# Substitutions in a minibinder against a halobacterial BsuPI domain protein

The target is an intracellular proteinase inhibitor BsuPI domain-containing protein from Halobacteria, possibly a single domain of it.

Target sequence: MTLESDVTATPGDGNVEFELTVRNPGDDPVDVTFRSGLKADFAVLEDDREIWRASDGRMFTQALQSETFESDSERAYSGGWPDPTPGYYTVVATLDIMEADVEARTDFSV

Starting binder sequence: GVYLIFKLKLKDGTRKEIPLLETKNGDRDGDMEKKGNKYILTVTRKNSKVSDKDIKRLKQVAKQMKERFSDVKDVKVKKLADNKLQMTIEKN

Every structure and outcome here reflects how a prediction model sees the interface, and none comes from a laboratory measurement.

## F6->I

The first mutant puts isoleucine in place of the binder's F6, which sits in strand 1 against target G57 and M59. The predicted effect is negative, so the starting design remains the parent sequence. The mutant cannot be placed reliably on the target; perhaps a smaller, branched side chain cannot cover the same surface as the ring.

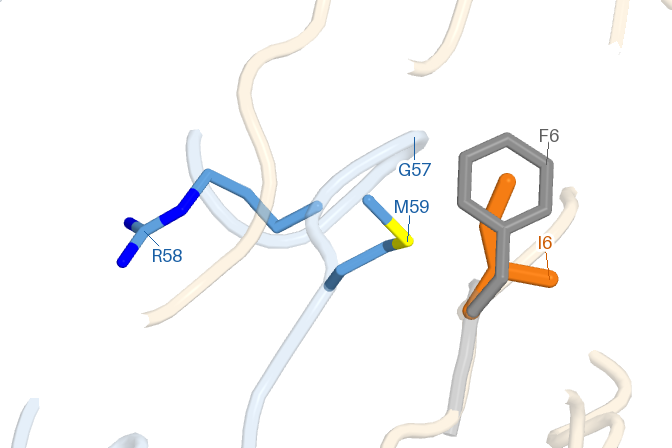
F6->I, with the old side chain gray, the new one orange, and target G57, R58 and M59 blue. Each close-up shows one of several predicted models, with close polar atoms joined by dashes; a bond that most other predictions lack is treated as absent in the text.

## K9->Y/G30->K

Binder K9, in strand 1, forms a salt bridge with target D56, while G30 in strand 3 grazes target M59. With both replaced, the modelled interaction gets weaker. No dependable binding geometry emerges. Losing the charge pair or the flexible glycine could be responsible.

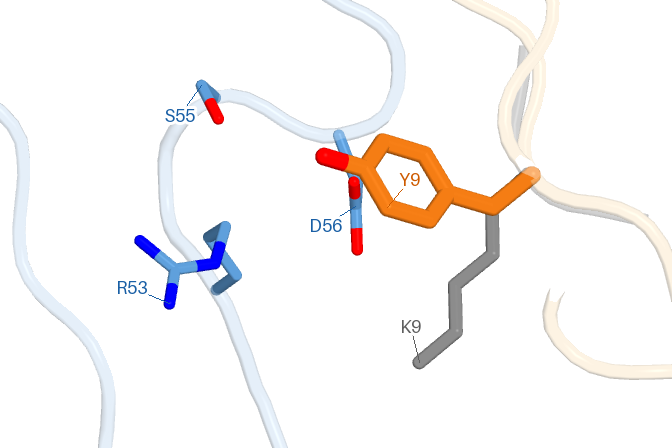
K9->Y, overlaid on the parent's pose, near target R53, S55 and D56.

## I5->D

Aspartate replaces binder I5, which makes a backbone hydrogen bond with target F60 and rests against F60 and Q62. The predicted effect is negative. The new contacts are uncertain, but aspartate favors strands less than isoleucine does, and its charge probably suits the aromatic neighbor poorly.

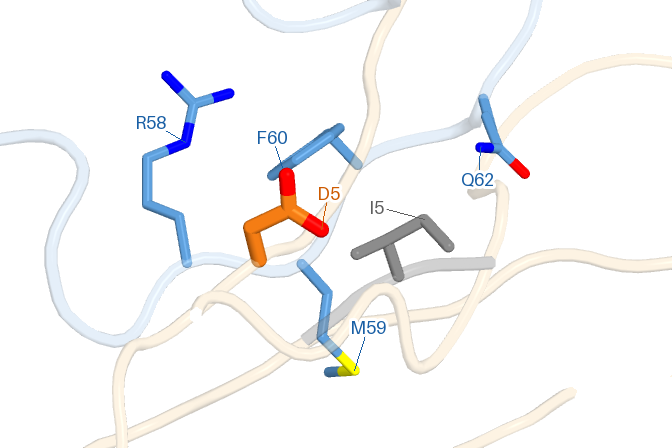
I5->D, overlaid on the parent's pose, near target R58, M59, F60 and Q62.

## D29->I

In strand 3, binder D29 touches target F60 and hydrogen-bonds to the backbone of T61. Isoleucine leaves the modelled interaction about the same and is not kept. It lies against target M59 and F60, while binder L4 and V43 gain contacts with target T61 and M59, respectively. Added packing may offset the lost hydrogen bond.

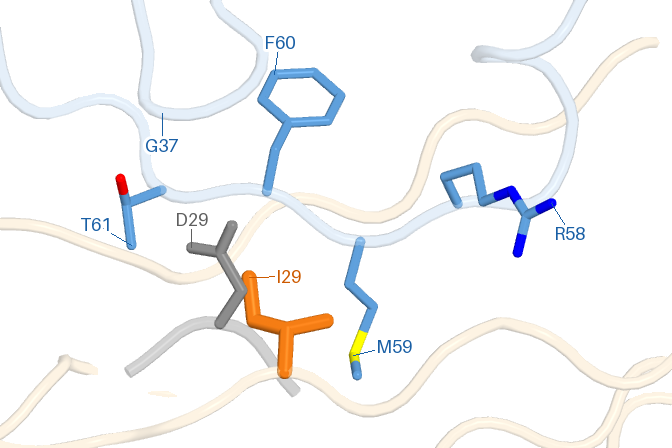
D29->I beside target M59, F60 and T61.

## F6->E/Y39->T

This mutant removes two binder rings that meet target G57: F6, which also contacts M59, and Y39 in strand 4. The modelled interaction gets weaker. Its geometry is unresolved, though glycine leaves the target backbone accessible, and rings plausibly cover it better than smaller polar groups.

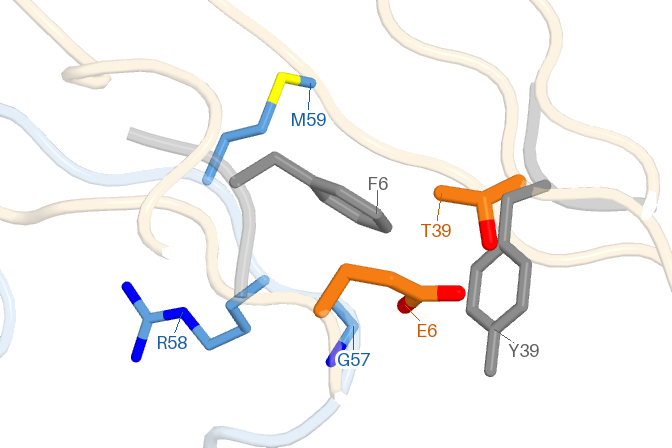
F6->E/Y39->T, overlaid on the parent's pose, near target G57, R58 and M59.

## V2->N/D31->W

Binder V2, early in strand 1, rests on target A63, and D31 in strand 3 hardly reaches target M59. Together the substitutions have a negative predicted effect. Without a reliable complex, a polar group beside alanine and an oversized tryptophan are both possible causes.

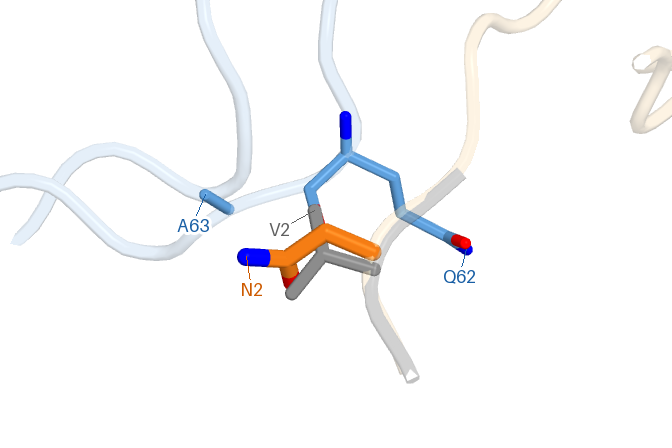
V2->N beside target Q62 and A63.

## K7->R/K9->P

Binder K7 touches and hydrogen-bonds to target S55, and pairs its backbone with target G57 and R58. Binder K9 holds the salt bridge to target D56. The modelled interaction gets stronger, and this mutant becomes the parent sequence.

R7 preserves the lysine's contacts, while P9 touches D56 without a salt bridge, so that charge pair is dispensable here. The contacts do not explain the gain, although proline might usefully stiffen the backbone.

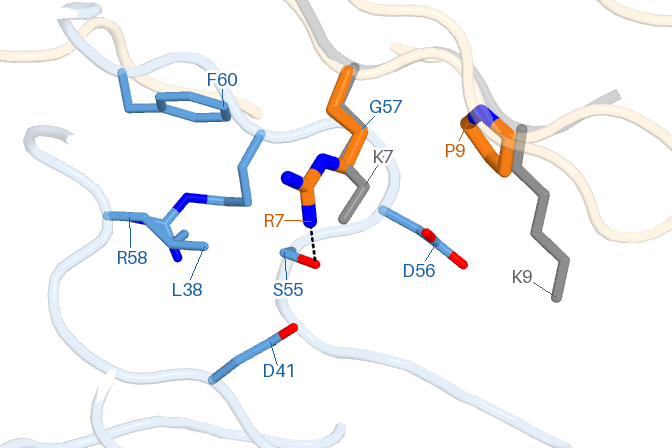
K7->R/K9->P near target D41, S55, D56, G57 and R58.

## E17->I/L41->F

Binder E17, in strand 2, only brushes target F60, whereas L41 in strand 4 sits against target M59. The predicted effect is strongly negative. No trustworthy arrangement is found. Phenylalanine may crowd M59, but its effect cannot be separated from that of I17.

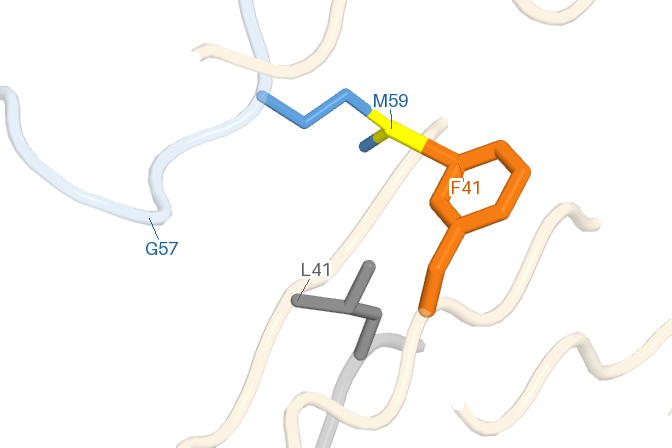
L41->F beside target G57 and M59.

## M32->A/V43->L

Binder M32 in strand 3 contacts target G57, and V43 in strand 4 scarcely reaches target M59. The predicted effect is positive, and both substitutions join the parent sequence. A32 and L43 each meet M59; elsewhere, binder R15 gains contact with target R53 and binder L4 loses target F60. Shortening one side chain while lengthening the other may improve the fit around the methionine.

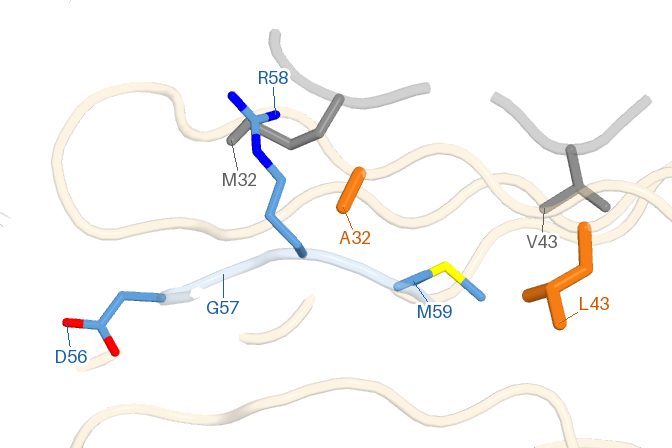
M32->A/V43->L near target G57, R58 and M59.

## I5->S/R15->S

Serines replace binder I5, which lies on target F60 and Q62, and R15 in strand 2, which forms salt bridges with target E50 and D56. The modelled interaction weakens. S5 retains the old contacts, but S15 offers only a hydrogen bond to D56, and binder L20 loses target M59. The missing salt bridges are a likely contributor.

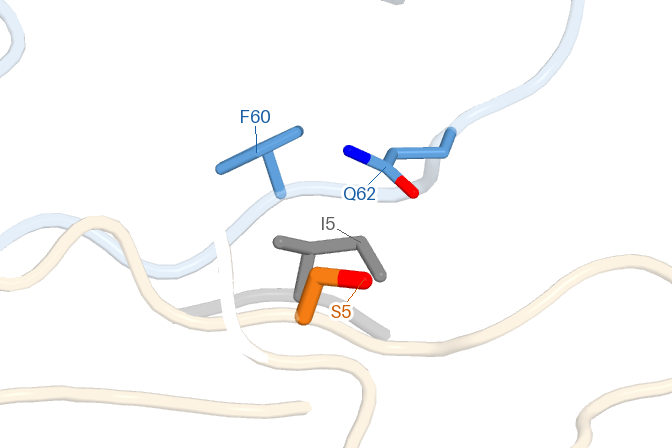
I5->S beside target F60 and Q62.

## F6->K/R7->L

Binder F6 covers target G57 and M59. In the current parent sequence, R7 adds a salt bridge with target D41 to its hydrogen bonds. Replacing both makes the modelled interaction much weaker. The binder's placement is uncertain, but the chemistry looks reversed: a charge faces a nonpolar patch, and a hydrocarbon faces polar partners.

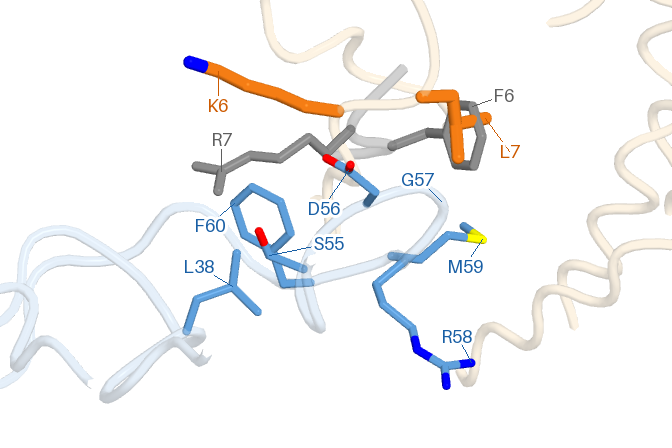
F6->K/R7->L, overlaid on the parent's pose, near target S55, G57, R58 and M59.

## L43->I

Binder L43, against target M59, changes to its isomer. The predicted effect is about neutral, and leucine stays. I43 also contacts M59, suggesting that either branching pattern fits.

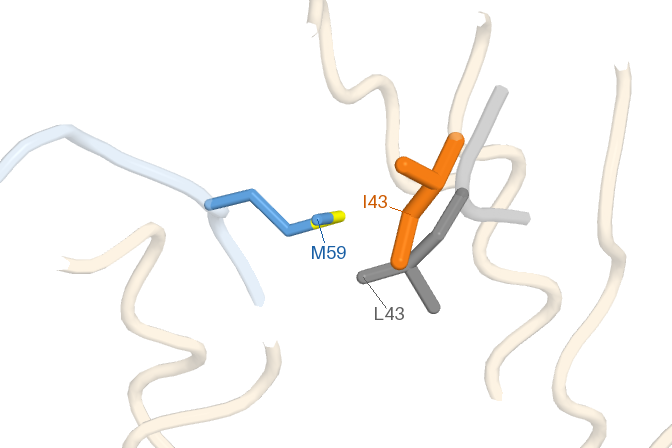
L43->I beside target M59.

## D31->V

Valine replaces binder D31, which has only a glancing contact with target M59. The modelled interaction is essentially unchanged, and the parent sequence stands. V31 is just as peripheral, which may be why removing the charge matters little.

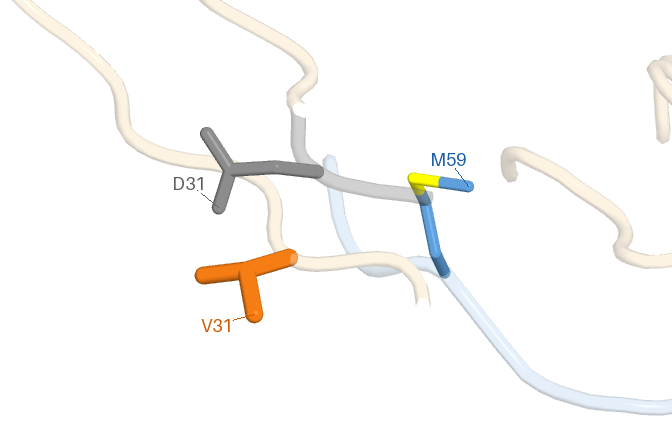
D31->V near target M59.

## F6->Q/P9->W

Binder F6 lies over target G57 and M59, and P9 meets target D56. This pair of substitutions has a large negative predicted effect. No contacts can be assigned with confidence. Loss of the F6 ring is again a plausible cause, though bulky W9 may contribute.

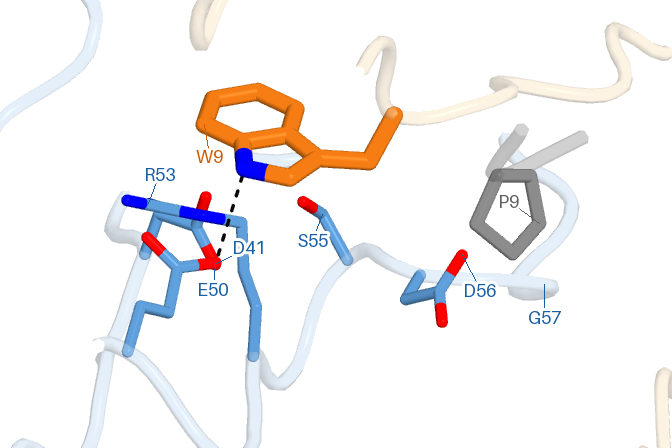
P9->W near target R53, S55, D56 and G57.

## V2->L/T23->I

Binder V2 touches target A63, while T23 in strand 2 skims target T61. With larger nonpolar residues at both positions, the modelled interaction gets weaker. L2 still meets A63 and I23 now rests on T61, so the contacts do not account for the decline.

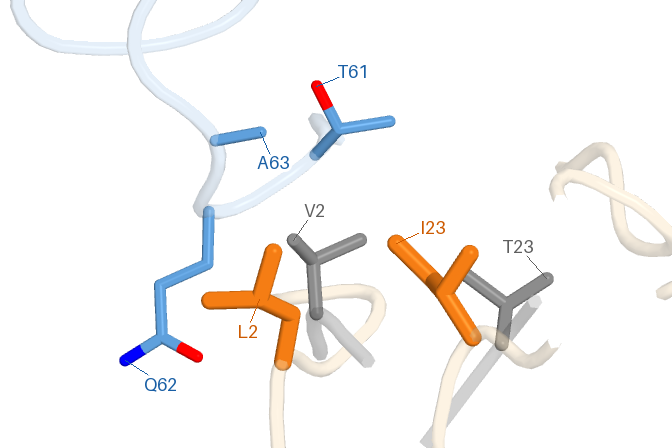
V2->L/T23->I beside target T61, Q62 and A63.

## E17->D

Binder E17, which in this parent sequence lies against target F60, is shortened by one methylene group. The modelled interaction gets much stronger, and the substitution is carried forward. D17 hardly touches F60, while binder R7 gains contacts with target F60 and D56. The shorter side chain may withdraw a negative charge from the ring and leave room for the arginine.

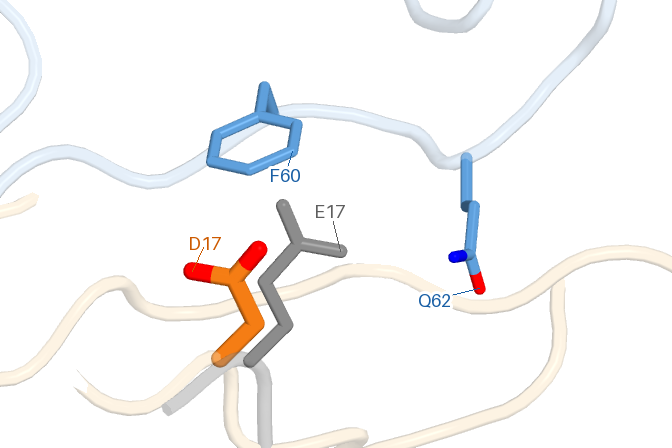
E17->D near target F60 and Q62.

## R15->T

Binder R15 forms salt bridges with target E50 and D56 while lying against the like-charged R53. For threonine, the predicted effect is strongly negative. T15 only brushes D56. Binder R7 also loses target D41 and D56, and V2 loses target Q62, although P9 gains target G57. A long, positive side chain seems worth any repulsion from R53.

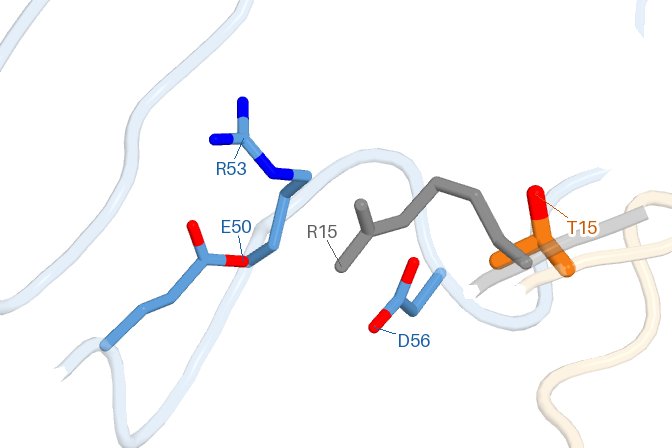
R15->T near target E50, R53 and D56.

## F6->I/L41->P

Binder F6 now spans target G57, R58 and M59, and binder L41 also meets M59. The modelled interaction weakens with these substitutions. Both new residues touch M59, and I6 keeps G57 but misses R58. Binder L4 loses M59, and R7 loses target D41 and D56. Reduced coverage at position 6 or distortion of strand 4 by proline could explain this.

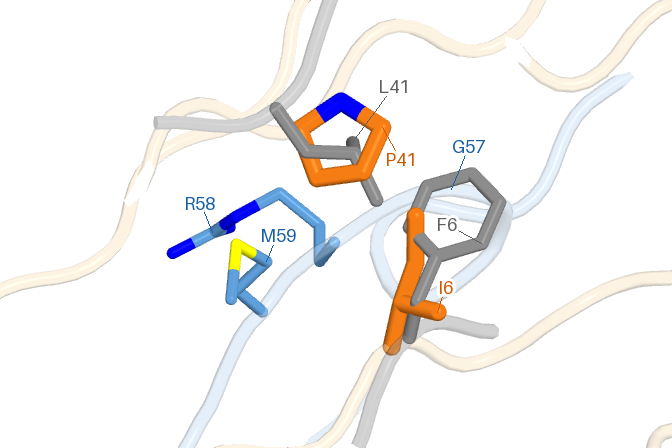
F6->I/L41->P beside target G57, R58 and M59.

## What the target wants from a binder

The best design of the series carries K7->R/K9->P/E17->D/M32->A/V43->L. Its interface is confidently predicted, and its modelled interaction is much stronger than that of the starting design.

Final binder sequence: GVYLIFRLPLKDGTRKDIPLLETKNGDRDGDAEKKGNKYILTLTRKNSKVSDKDIKRLKQVAKQMKERFSDVKDVKVKKLADNKLQMTIEKN

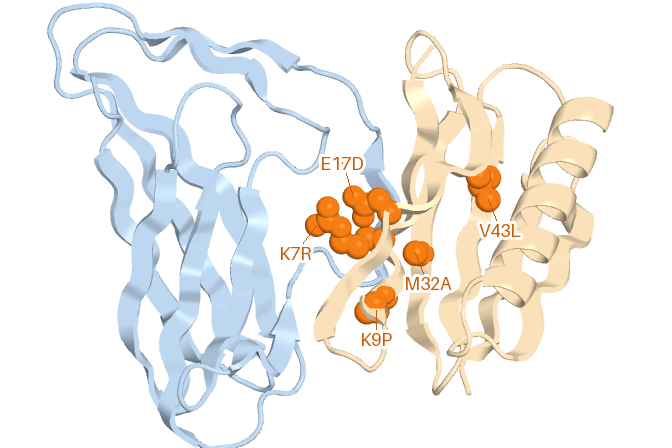
The final complex, with the target pale blue, the binder pale orange, and side chains that differ from the start as orange spheres.

The predictions favor a binder strand whose backbone, at Y3, I5 and R7, pairs with target Q62, F60, R58 and G57. Along it they favor a nonpolar residue at position 5 and phenylalanine at 6. Binder leucines 4, 20, 41 and 43 gather around target M59, with isoleucine also tolerated at 43, and binder Y39 covers target G57.

The target's acidic D41, E50 and D56 are best met by long, positive side chains at binder positions 7 and 15, with the clearest evidence for R15. Near target F60, aspartate is strongly preferred to glutamate at binder position 17. R7 with P9, and A32 with L43, are favored as pairs.

The predictions argue against replacing F6, putting aspartate at position 5 or shortening R15. Less conclusively, they also disfavor changing V2 or L41. Extra nonpolar contact alone does not guarantee stronger predicted binding.